A proline sits in a short, alanine-rich loop beside a patch of strand residues on this target, an AprI/Inh family metalloprotease inhibitor from the Pseudomonas chlororaphis group. The binder is a nanobody, numbered sequentially along its chain, as is the target. All structures and binding effects here are computed and would need confirming at the bench.

Target: MTPHTLSCKTATWLLATLTIFYGALTMASSLRLADPSELVGHWQLQQAADPANGCTLDLLQNAALGDGAECLSKWIGEAAVGWFPEPDGIAITGREGSKVIFFSRQKDGLYEARLKSDGLIVLQRAAN

Starting nanobody: EVQLVESGGGLVQAGGSLRLSCVASGITSSLLVMAWYRQPPGNERDWVATILGGIIYYADSVKGRFTVSRDNAKNTLYLQMNSLEPEDTATYYCWDAAAEIWGQGTLVTVSS

The predicted pose of the binder on its target:
Amino acid sequence: MTPHTLSCKTATWLLATLTIFYGALTMASSLRLADPSELVGHWQLQQAADPANGCTLDLLQNAALGDGAECLSKWIGEAAVGWFPEPDGIAITGREGSKVIFFSRQKDGLYEARLKSDGLIVLQRAAN
Amino acid sequence: EVQLVESGGGLVQAGGSLRLSCVASGITSSLLVMAWYRQPPGNERDWVATILGGIIYYADSVKGRFTVSRDNAKNTLYLQMNSLEPEDTATYYCWDAAAEIWGQGTLVTVSS
């Protein structure tokens, strides 16, 4: 009447699953909410296809979009008028305050979004 | 200030290959977004490919024939061009997004 070795194998499985969960938690903790003052200013707005024909996009202190709002509006096919920071990115808002596109943070000063056409657009700090 | 210099252009027969180089010099702040363009004789400048971080995007006309790579230690962007066709004849330009500058270009001629 010998007990099985189930307890040893189950302990091994529990340790493996804990390792997986720790890895996932570490990735999730890399998300951060940027302060608006970090984002205010002049940005370059470019499509990955043909990036030299992009625009400047101004993020204003009052949460409005400045220069380049019409350019972005044309690309997304609806009005882009405002912005606010979100965890891991920047939300762009329309005339009624709804989110119309989201720029995901890739690193400080570099954000990406996908158009409905599946085209990639980039928001990058201007050199000056 | 950043400067871009392209090289590696020349005369090649259809079906041949060339590798272009774009060397960045001066104060290079990031080089995160760079692109290759080309201008066929008598035509407008056309987009060829973009490198964005680790992701590369190609125009449909070159997809599968052209490959972009980068050597960060040398600040050099490469364009490997295979299976060249006469319509690939153009002056090829390198462009940097952060500095908004163009290189001087390198001429590629593909004979039939």

That proline is Pro51. The nanobody's Ala35, Tyr37, Thr50 and Trp95 gather around it, and Tyr37 also hydrogen bonds to the target's Asp50 and the backbone of its Ala52. On the target's strands, CDR1 reaches Lys107, CDR2 covers Leu120 and Val122, and CDR3 meets Gln44. Every mutation is made in the nanobody, on the running best, which begins as the starting design.

## Mutant 1: positions 50, 52 and 97

Thr50 goes to Asp, Leu52 to Thr and Ala97 to Asp. Thr50 hydrogen bonds to the backbone of the target's Ala48, Leu52 covers its Leu120 and Val122, and Ala97's backbone bonds to its Gln44. The mutant is predicted to bind far worse, and no reliable pose emerges. Putting a carboxylate near the target's Asp50 while trimming a hydrophobic contact may be costly, though the mutations cannot be separated.

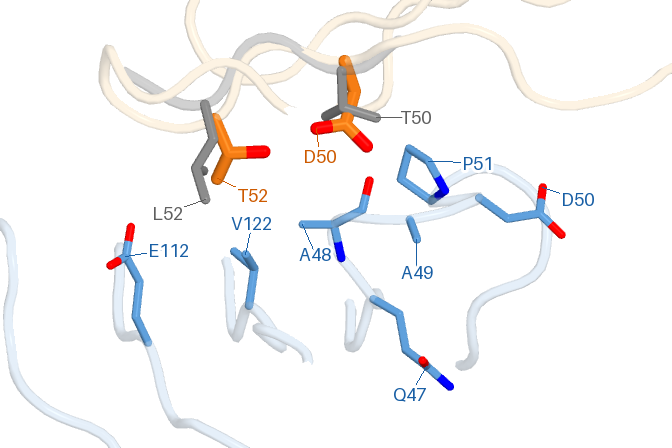
Leu52 to Thr and Thr50 to Asp, overlaid on the earlier pose near the target's Ala48, Pro51 and Val122, with old side chains gray, new ones orange and target residues blue. Here and below, any dashes link polar atoms that lie close in one sampled model; the description keeps to bonds found in a majority of the models.

## Mutant 2: position 55

Ile55 in CDR2, which has no lasting contact with the target, goes to Lys. The modelled interaction gets stronger, and this becomes the running best. Lys55 forms a salt bridge with the target's Glu112. As the only mutation it earns the credit, probably because its long, positive side chain reaches a previously unpaired acid.

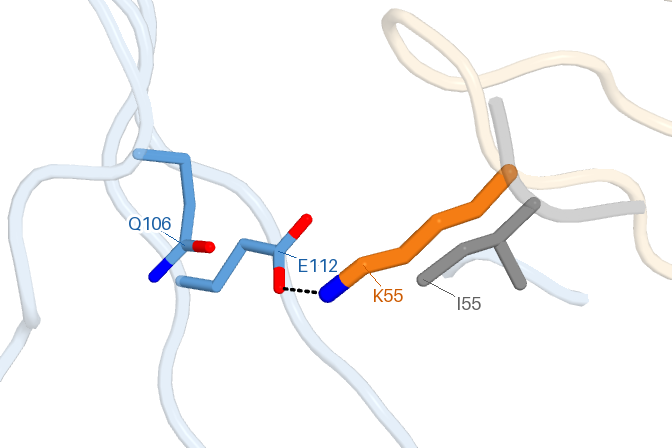
Ile55 to Lys, with the target's Gln106 and Glu112.

## Mutant 3: position 98

Ala98 in CDR3 only grazes the target's Gln44, Gln124 and Ala127, and goes to Tyr. Predicted binding is about the same, so the running best stands. Tyr98 rests against Ala127 and its backbone hydrogen bonds to Gln44, but these contacts apparently add little.

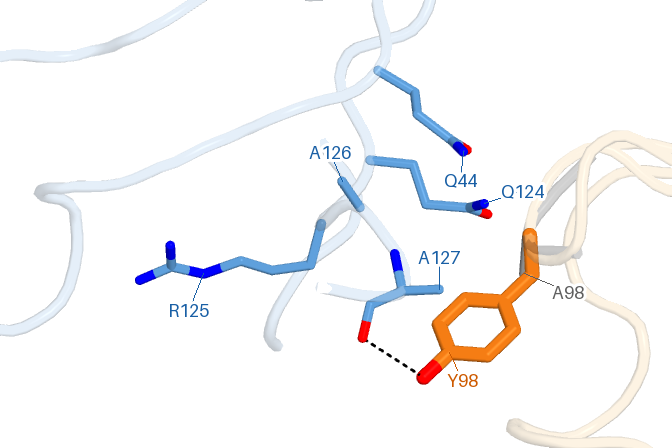
Ala98 to Tyr, with the target's Gln44, Gln124 and Ala127.

## Mutant 4: positions 32 and 57

Leu32 goes to Asp and Tyr57 to Phe. In the running best, Leu32 lies against the target's Leu110, and Tyr57 against its Ala48 and Leu120. The pair is expected to help, and both are carried forward. Asp32 keeps the Leu110 contact and makes a salt bridge with the target's Lys107, while Phe57 covers the same surface without a hydroxyl. The new charge pair is the likelier cause, though neither mutation is tested alone.

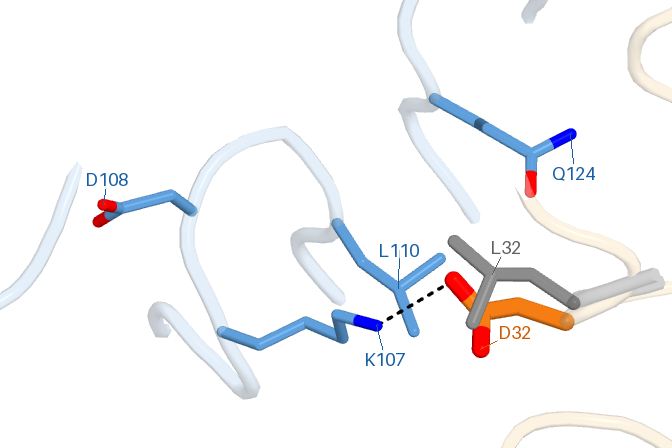
Leu32 to Asp, with the target's Lys107 and Leu110.

## Mutant 5: positions 30 and 100

Ser30 goes to Gln and Glu100 to His. Ser30 brushes the target's Lys107 and Gln124, and Glu100 hydrogen bonds to its Gln44. The modelled interaction hardly moves, and neither is kept. Gln30 only skims Gln124, and His100 touches Gln44 without the hydrogen bond, which suggests that bond is dispensable.

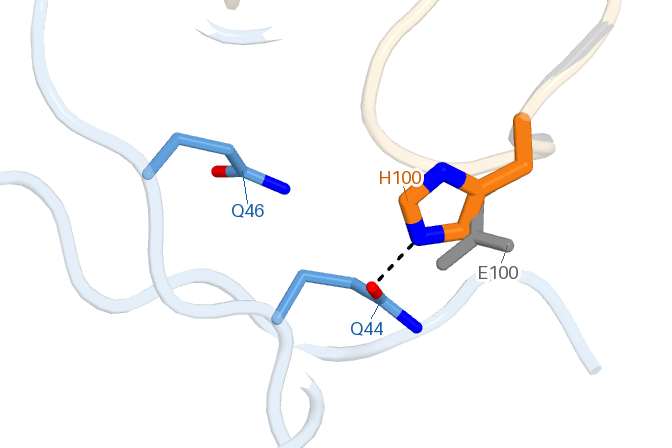
Glu100 to His, with the target's Gln44 and Gln46.

## Mutant 6: positions 97, 98 and 100

Ala97 goes to Ser, Ala98 to Gln and Glu100 to Tyr. Ala97 lightly touches the target's Gln44, Gln46 and Gln124, Ala98 now pairs backbone to backbone with its Ala127, and Glu100 bonds to Gln44. No real change in binding is predicted, and the running best stays. Ser97 hydrogen bonds to Gln46 and Gln124, Gln98 keeps the backbone pairing, and Tyr100 trades Gln44 for the backbone of the target's Ala52. Such polar bonds may do little more than replace those to water.

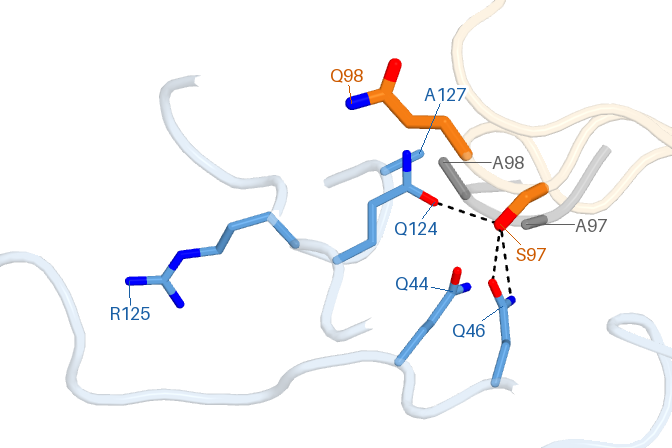
Ala98 to Gln and Ala97 to Ser, with the target's Gln46, Gln124 and Ala127.

## Mutant 7: positions 30, 33 and 99

Ser30 goes to Tyr, Val33 to Pro and Ala99 to Val. All make only glancing contacts: Ser30 with the target's Lys107 and Gln124, Val33 with its Gln46, Leu110, Val122 and Gln124, and Ala99 with its Ala127. The combination is expected to hurt badly and is dropped. No new residue engages firmly, Asp32 loses its salt bridge, and Tyr37 leaves the target's Pro51. Proline restricts the backbone, so Pro33 may distort CDR1.

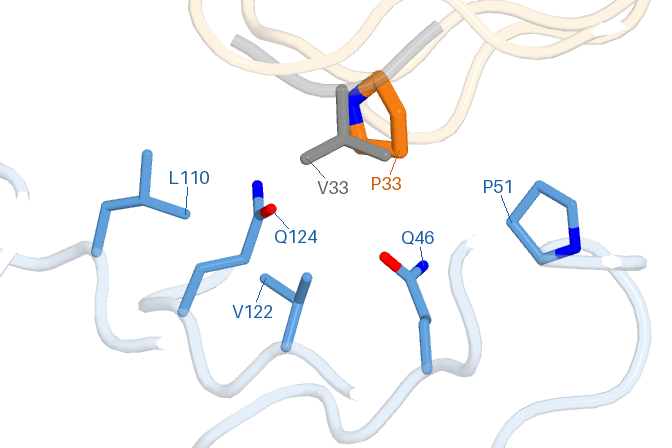
Val33 to Pro, with the target's Gln46, Pro51 and Gln124.

## Mutant 8: position 35

Ala35, which sits against the target's Pro51, goes to Val. The modelled interaction gets much weaker, so alanine stays. Val35 still touches the proline, but Tyr37 loses its packing against the target's Asp50 and Pro51, and Asp32 comes off its Leu110. The fit appears so close that even valine's extra methyl groups push the partners apart.

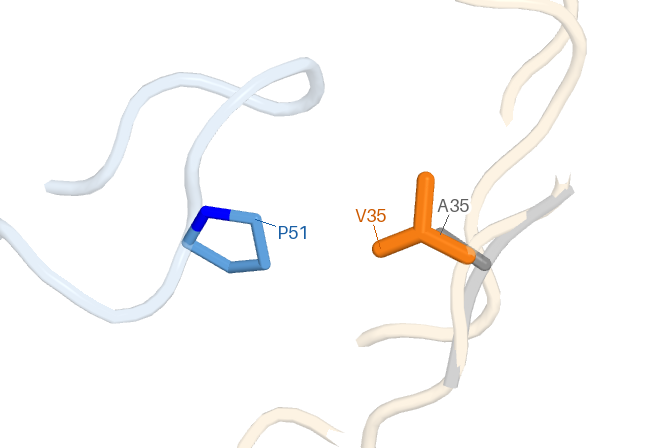
Ala35 to Val beside the target's Pro51, with the old binder overlaid on the new pose.

## Mutant 9: position 98

Ala98 goes to Tyr again, this time from a running best in which its backbone pairs with the target's Ala127. The prediction is essentially unchanged, and the mutation is not kept. Tyr98 leans on Ala127 and moves its backbone hydrogen bond to the target's Gln44, which looks like an even trade.

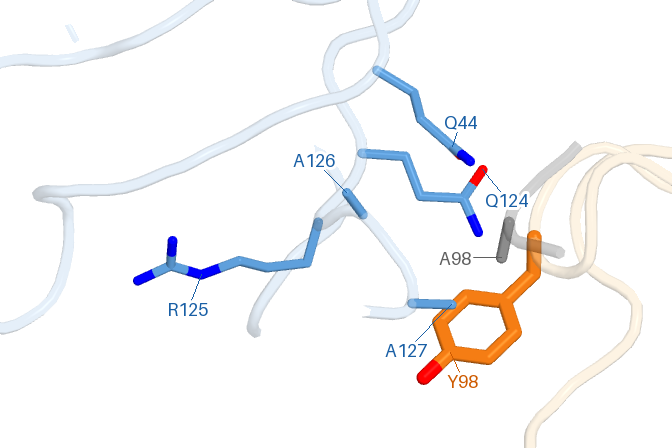
Ala98 to Tyr, with the target's Gln44, Ala126 and Ala127.

## Mutant 10: positions 33 and 53

Val33 goes to Phe and Gly53 to Leu. Val33 merely skims the target's strands, and Gly53 has no lasting contact. This mutant is predicted to bind better and becomes the running best. Phe33 spans the target's Gln46, Pro51 and Val122, and Leu53 meets its Gln106. Trp47 and Thr50 give up contact with Pro51, and Asp32 with Leu110, but filling spare room seems to outweigh that. Either mutation could be responsible.

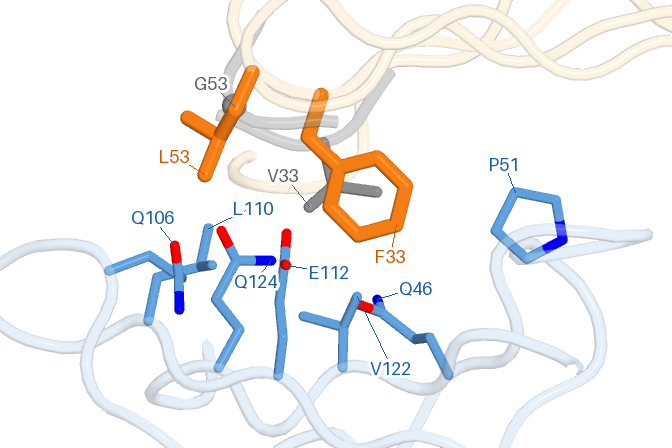
Val33 to Phe and Gly53 to Leu, with the target's Gln46, Pro51, Gln106 and Val122.

## Mutant 11: positions 32, 52 and 53

Asp32 goes to Asn, Leu52 to Phe and Leu53 to Ile. Asp32 pairs with the target's Lys107, Leu52 covers its Leu120 and Val122, and Leu53 touches its Gln106. Predicted binding is worse, and the set is dropped. Phe52 and Ile53 both touch more of the strands, but neutral Asn32 cannot make the salt bridge, and Lys55 ends up near the target's Arg114, a like charge. The poorer electrostatics plausibly outweigh the added packing.

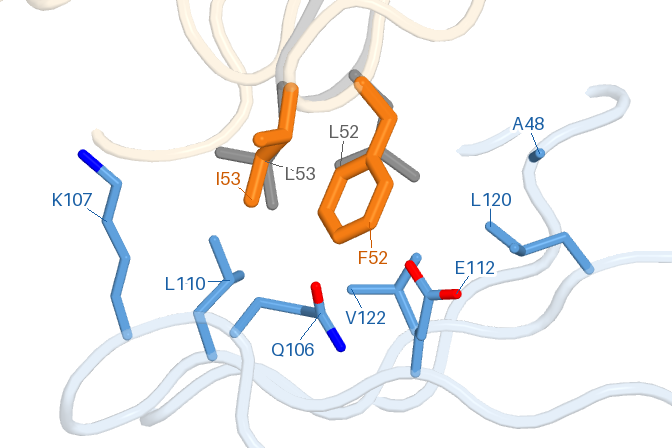
Leu52 to Phe and Leu53 to Ile, with the target's Gln106, Leu110, Leu120 and Val122.

## Mutant 12: positions 30, 33 and 52

Ser30 goes to Asn, Phe33 to Ser and Leu52 to Asn. Ser30 grazes the target's Lys107, while Phe33 and Leu52 together cover its Gln46, Pro51, Leu120 and Val122. These mutations are expected to hurt severely, and none is kept. The complex has no trustworthy pose, probably because small polar side chains cannot replace the hydrophobic cover around Val122.

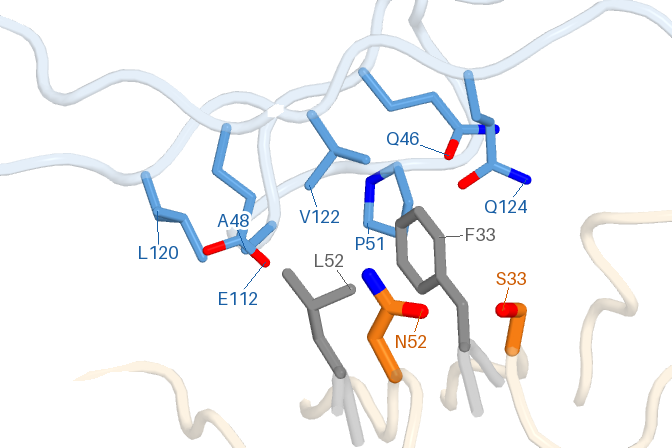
Leu52 to Asn and Phe33 to Ser, with the target's Pro51, Leu120 and Val122.

## Mutant 13: positions 52 and 95

Leu52, over the target's Leu120 and Val122, goes to Lys, and Trp95, against its Pro51 and Ala52, goes to Phe. The modelled interaction weakens sharply, leaving the running best in place. The nanobody shifts, neither new residue holds a contact, and Asp32 loses its salt bridge. A charge facing hydrophobic residues and a smaller ring beside the proline could each be to blame.

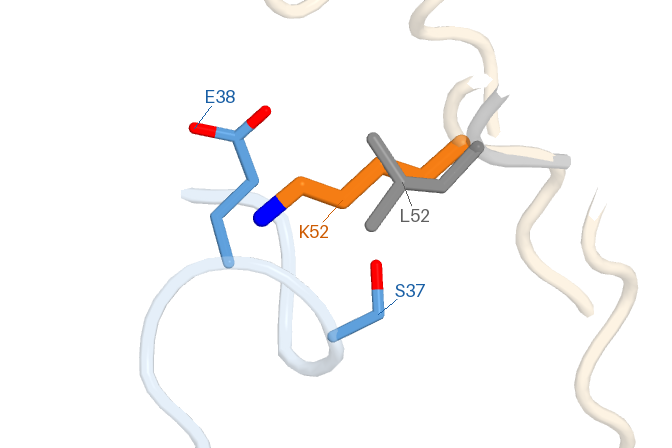
Leu52 to Lys, with the target's Ser37 and Glu38 and the old binder overlaid on the new pose.

## Mutant 14: positions 35, 53 and 55

Ala35 goes to Tyr, Leu53 to Asp and Lys55 to Pro. The old residues meet the target's Pro51, Gln106 and Glu112, respectively. The mutant is predicted to bind much worse and is discarded. No dependable pose is found. Tyrosine is unlikely to fit where valine already seemed crowded, and Pro55 cannot form the salt bridge.

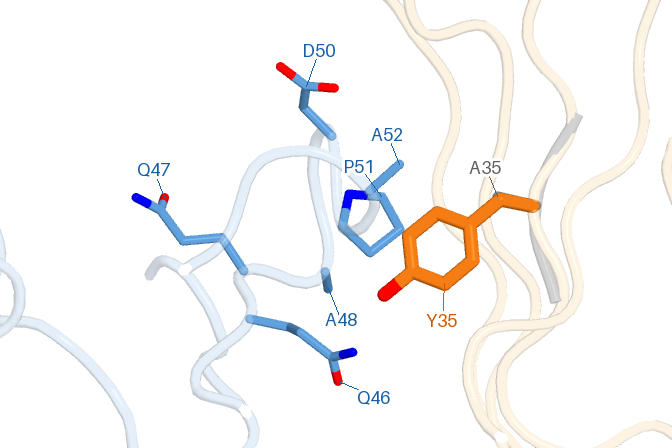
Ala35 to Tyr, overlaid on the earlier pose near the target's Asp50, Pro51 and Ala52.

## Mutant 15: positions 30, 54 and 98

Ser30 goes to Asn, Gly54 to Asp and Ala98 to Tyr. Ser30 brushes the target's Lys107, Gly54 has no lasting contact, and Ala98 now only grazes its Gln124 and Ala127. The modelled interaction gets stronger, and all three are carried forward. Tyr98 lies against Gln124 and Ala127, with its backbone bonded to the target's Gln44. Glu100 loses its bond to Gln44, while Ala97's backbone gains bonds to the target's Gln46 and Gln124. CDR3 may be better seated, but Tyr98 alone made no difference earlier and neither Asn30 nor Asp54 holds a contact, so the source of the gain is uncertain.

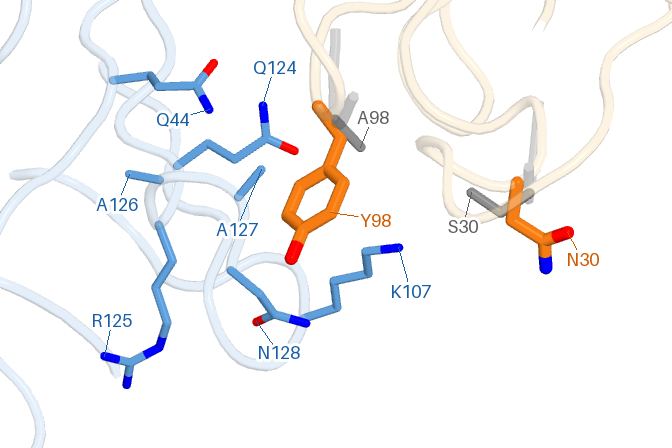
Ala98 to Tyr and Ser30 to Asn, with the target's Gln44, Lys107, Gln124 and Ala127.

## Mutant 16: positions 33, 98 and 100

Phe33 goes to Gln, Tyr98 to Leu and Glu100 to Val. Phe33 spans the target's Gln46, Pro51 and Val122, Tyr98 engages its Gln44, Gln124 and Ala127, and Glu100 touches Gln44. The changes are expected to hurt and are not kept. Gln33 turns to the target's Leu110 and hydrogen bonds to Gln124, Leu98 keeps its packing but loses the backbone bond, and Val100 scarcely reaches Gln44. Uncovering Pro51 and Val122 is a likely cost.

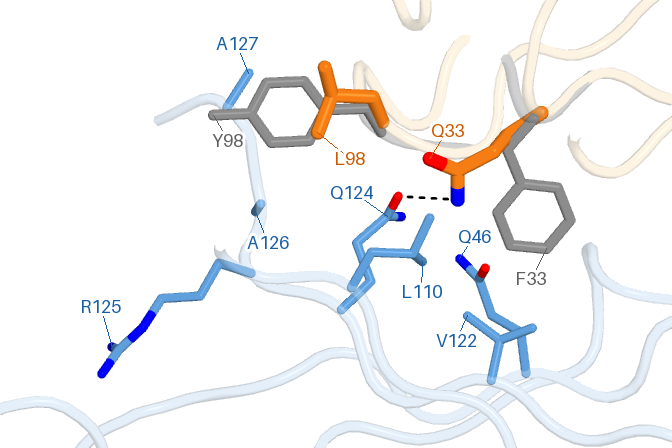
Tyr98 to Leu and Phe33 to Gln, with the target's Leu110, Val122, Gln124 and Ala127.

## Mutant 17: positions 33, 54 and 99

Phe33 goes to Leu, Asp54 to Ser and Ala99 to Phe. Only Phe33 has steady contacts, with the target's Gln46, Pro51 and Val122. Predicted binding stays about level, and the running best holds. Leu33 covers the same residues, Ser54 makes no contact, and Phe99 reaches the target's Ala127, while the backbone bonds of Ala97 and Tyr98 disappear. Position 33 seems to need hydrophobic bulk more than an aromatic ring.

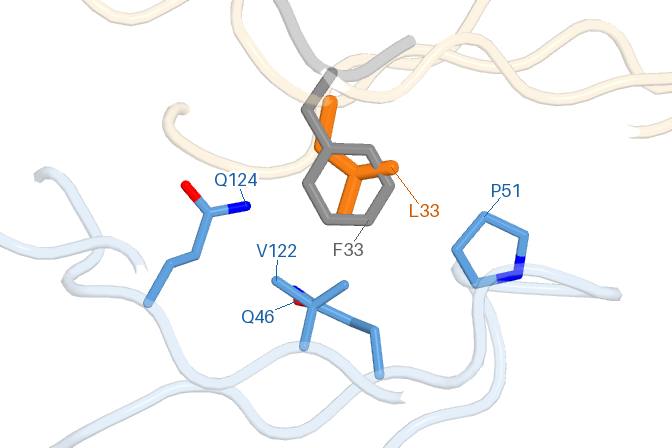
Phe33 to Leu, with the target's Gln46, Pro51 and Val122.

## What this target wants

The best design overall is mutant 15, which has a confidently modelled interface and is predicted to bind far better than the start.

Final nanobody: EVQLVESGGGLVQAGGSLRLSCVASGITSNLDFMAWYRQPPGNERDWVATILLDKIFYADSVKGRFTVSRDNAKNTLYLQMNSLEPEDTATYYCWDAYAEIWGQGTLVTVSS

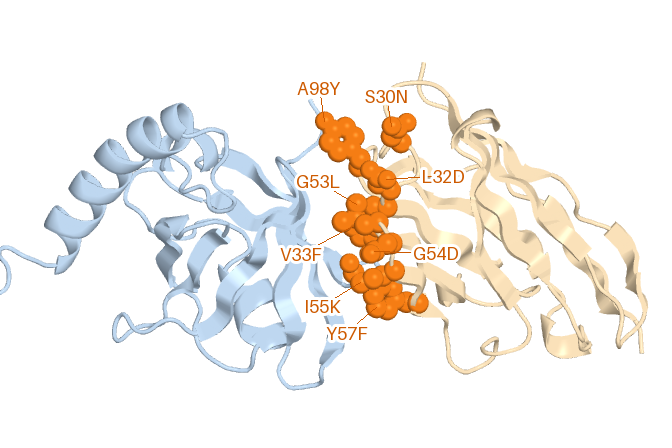
The whole final complex, with the target pale blue, the binder pale orange and side chains that differ from the start as orange spheres.

The predictions favor a close fit around the target's Pro51 loop, with a small alanine at nanobody position 35 surrounded by the aromatic Tyr37, Trp47, Trp95 and Trp102. Beside it they favor hydrophobic cover for the target's Val122 and Leu120, from Phe or Leu at 33, Leu at 52 and Phe at 57, with Leu53 reaching its Gln106. They also favor complementary charges: Lys55 for the target's Glu112 and Asp32 for its Lys107. CDR3 is more forgiving, and extra hydrogen bonds to the target's glutamines do not reliably improve predicted binding.

The clearest thing to avoid is added bulk at position 35. Proline or polar residues at 33, polar or charged residues at 52, a smaller ring at 95 and loss of either charged residue also appear unfavorable, though each was tried only alongside other mutations.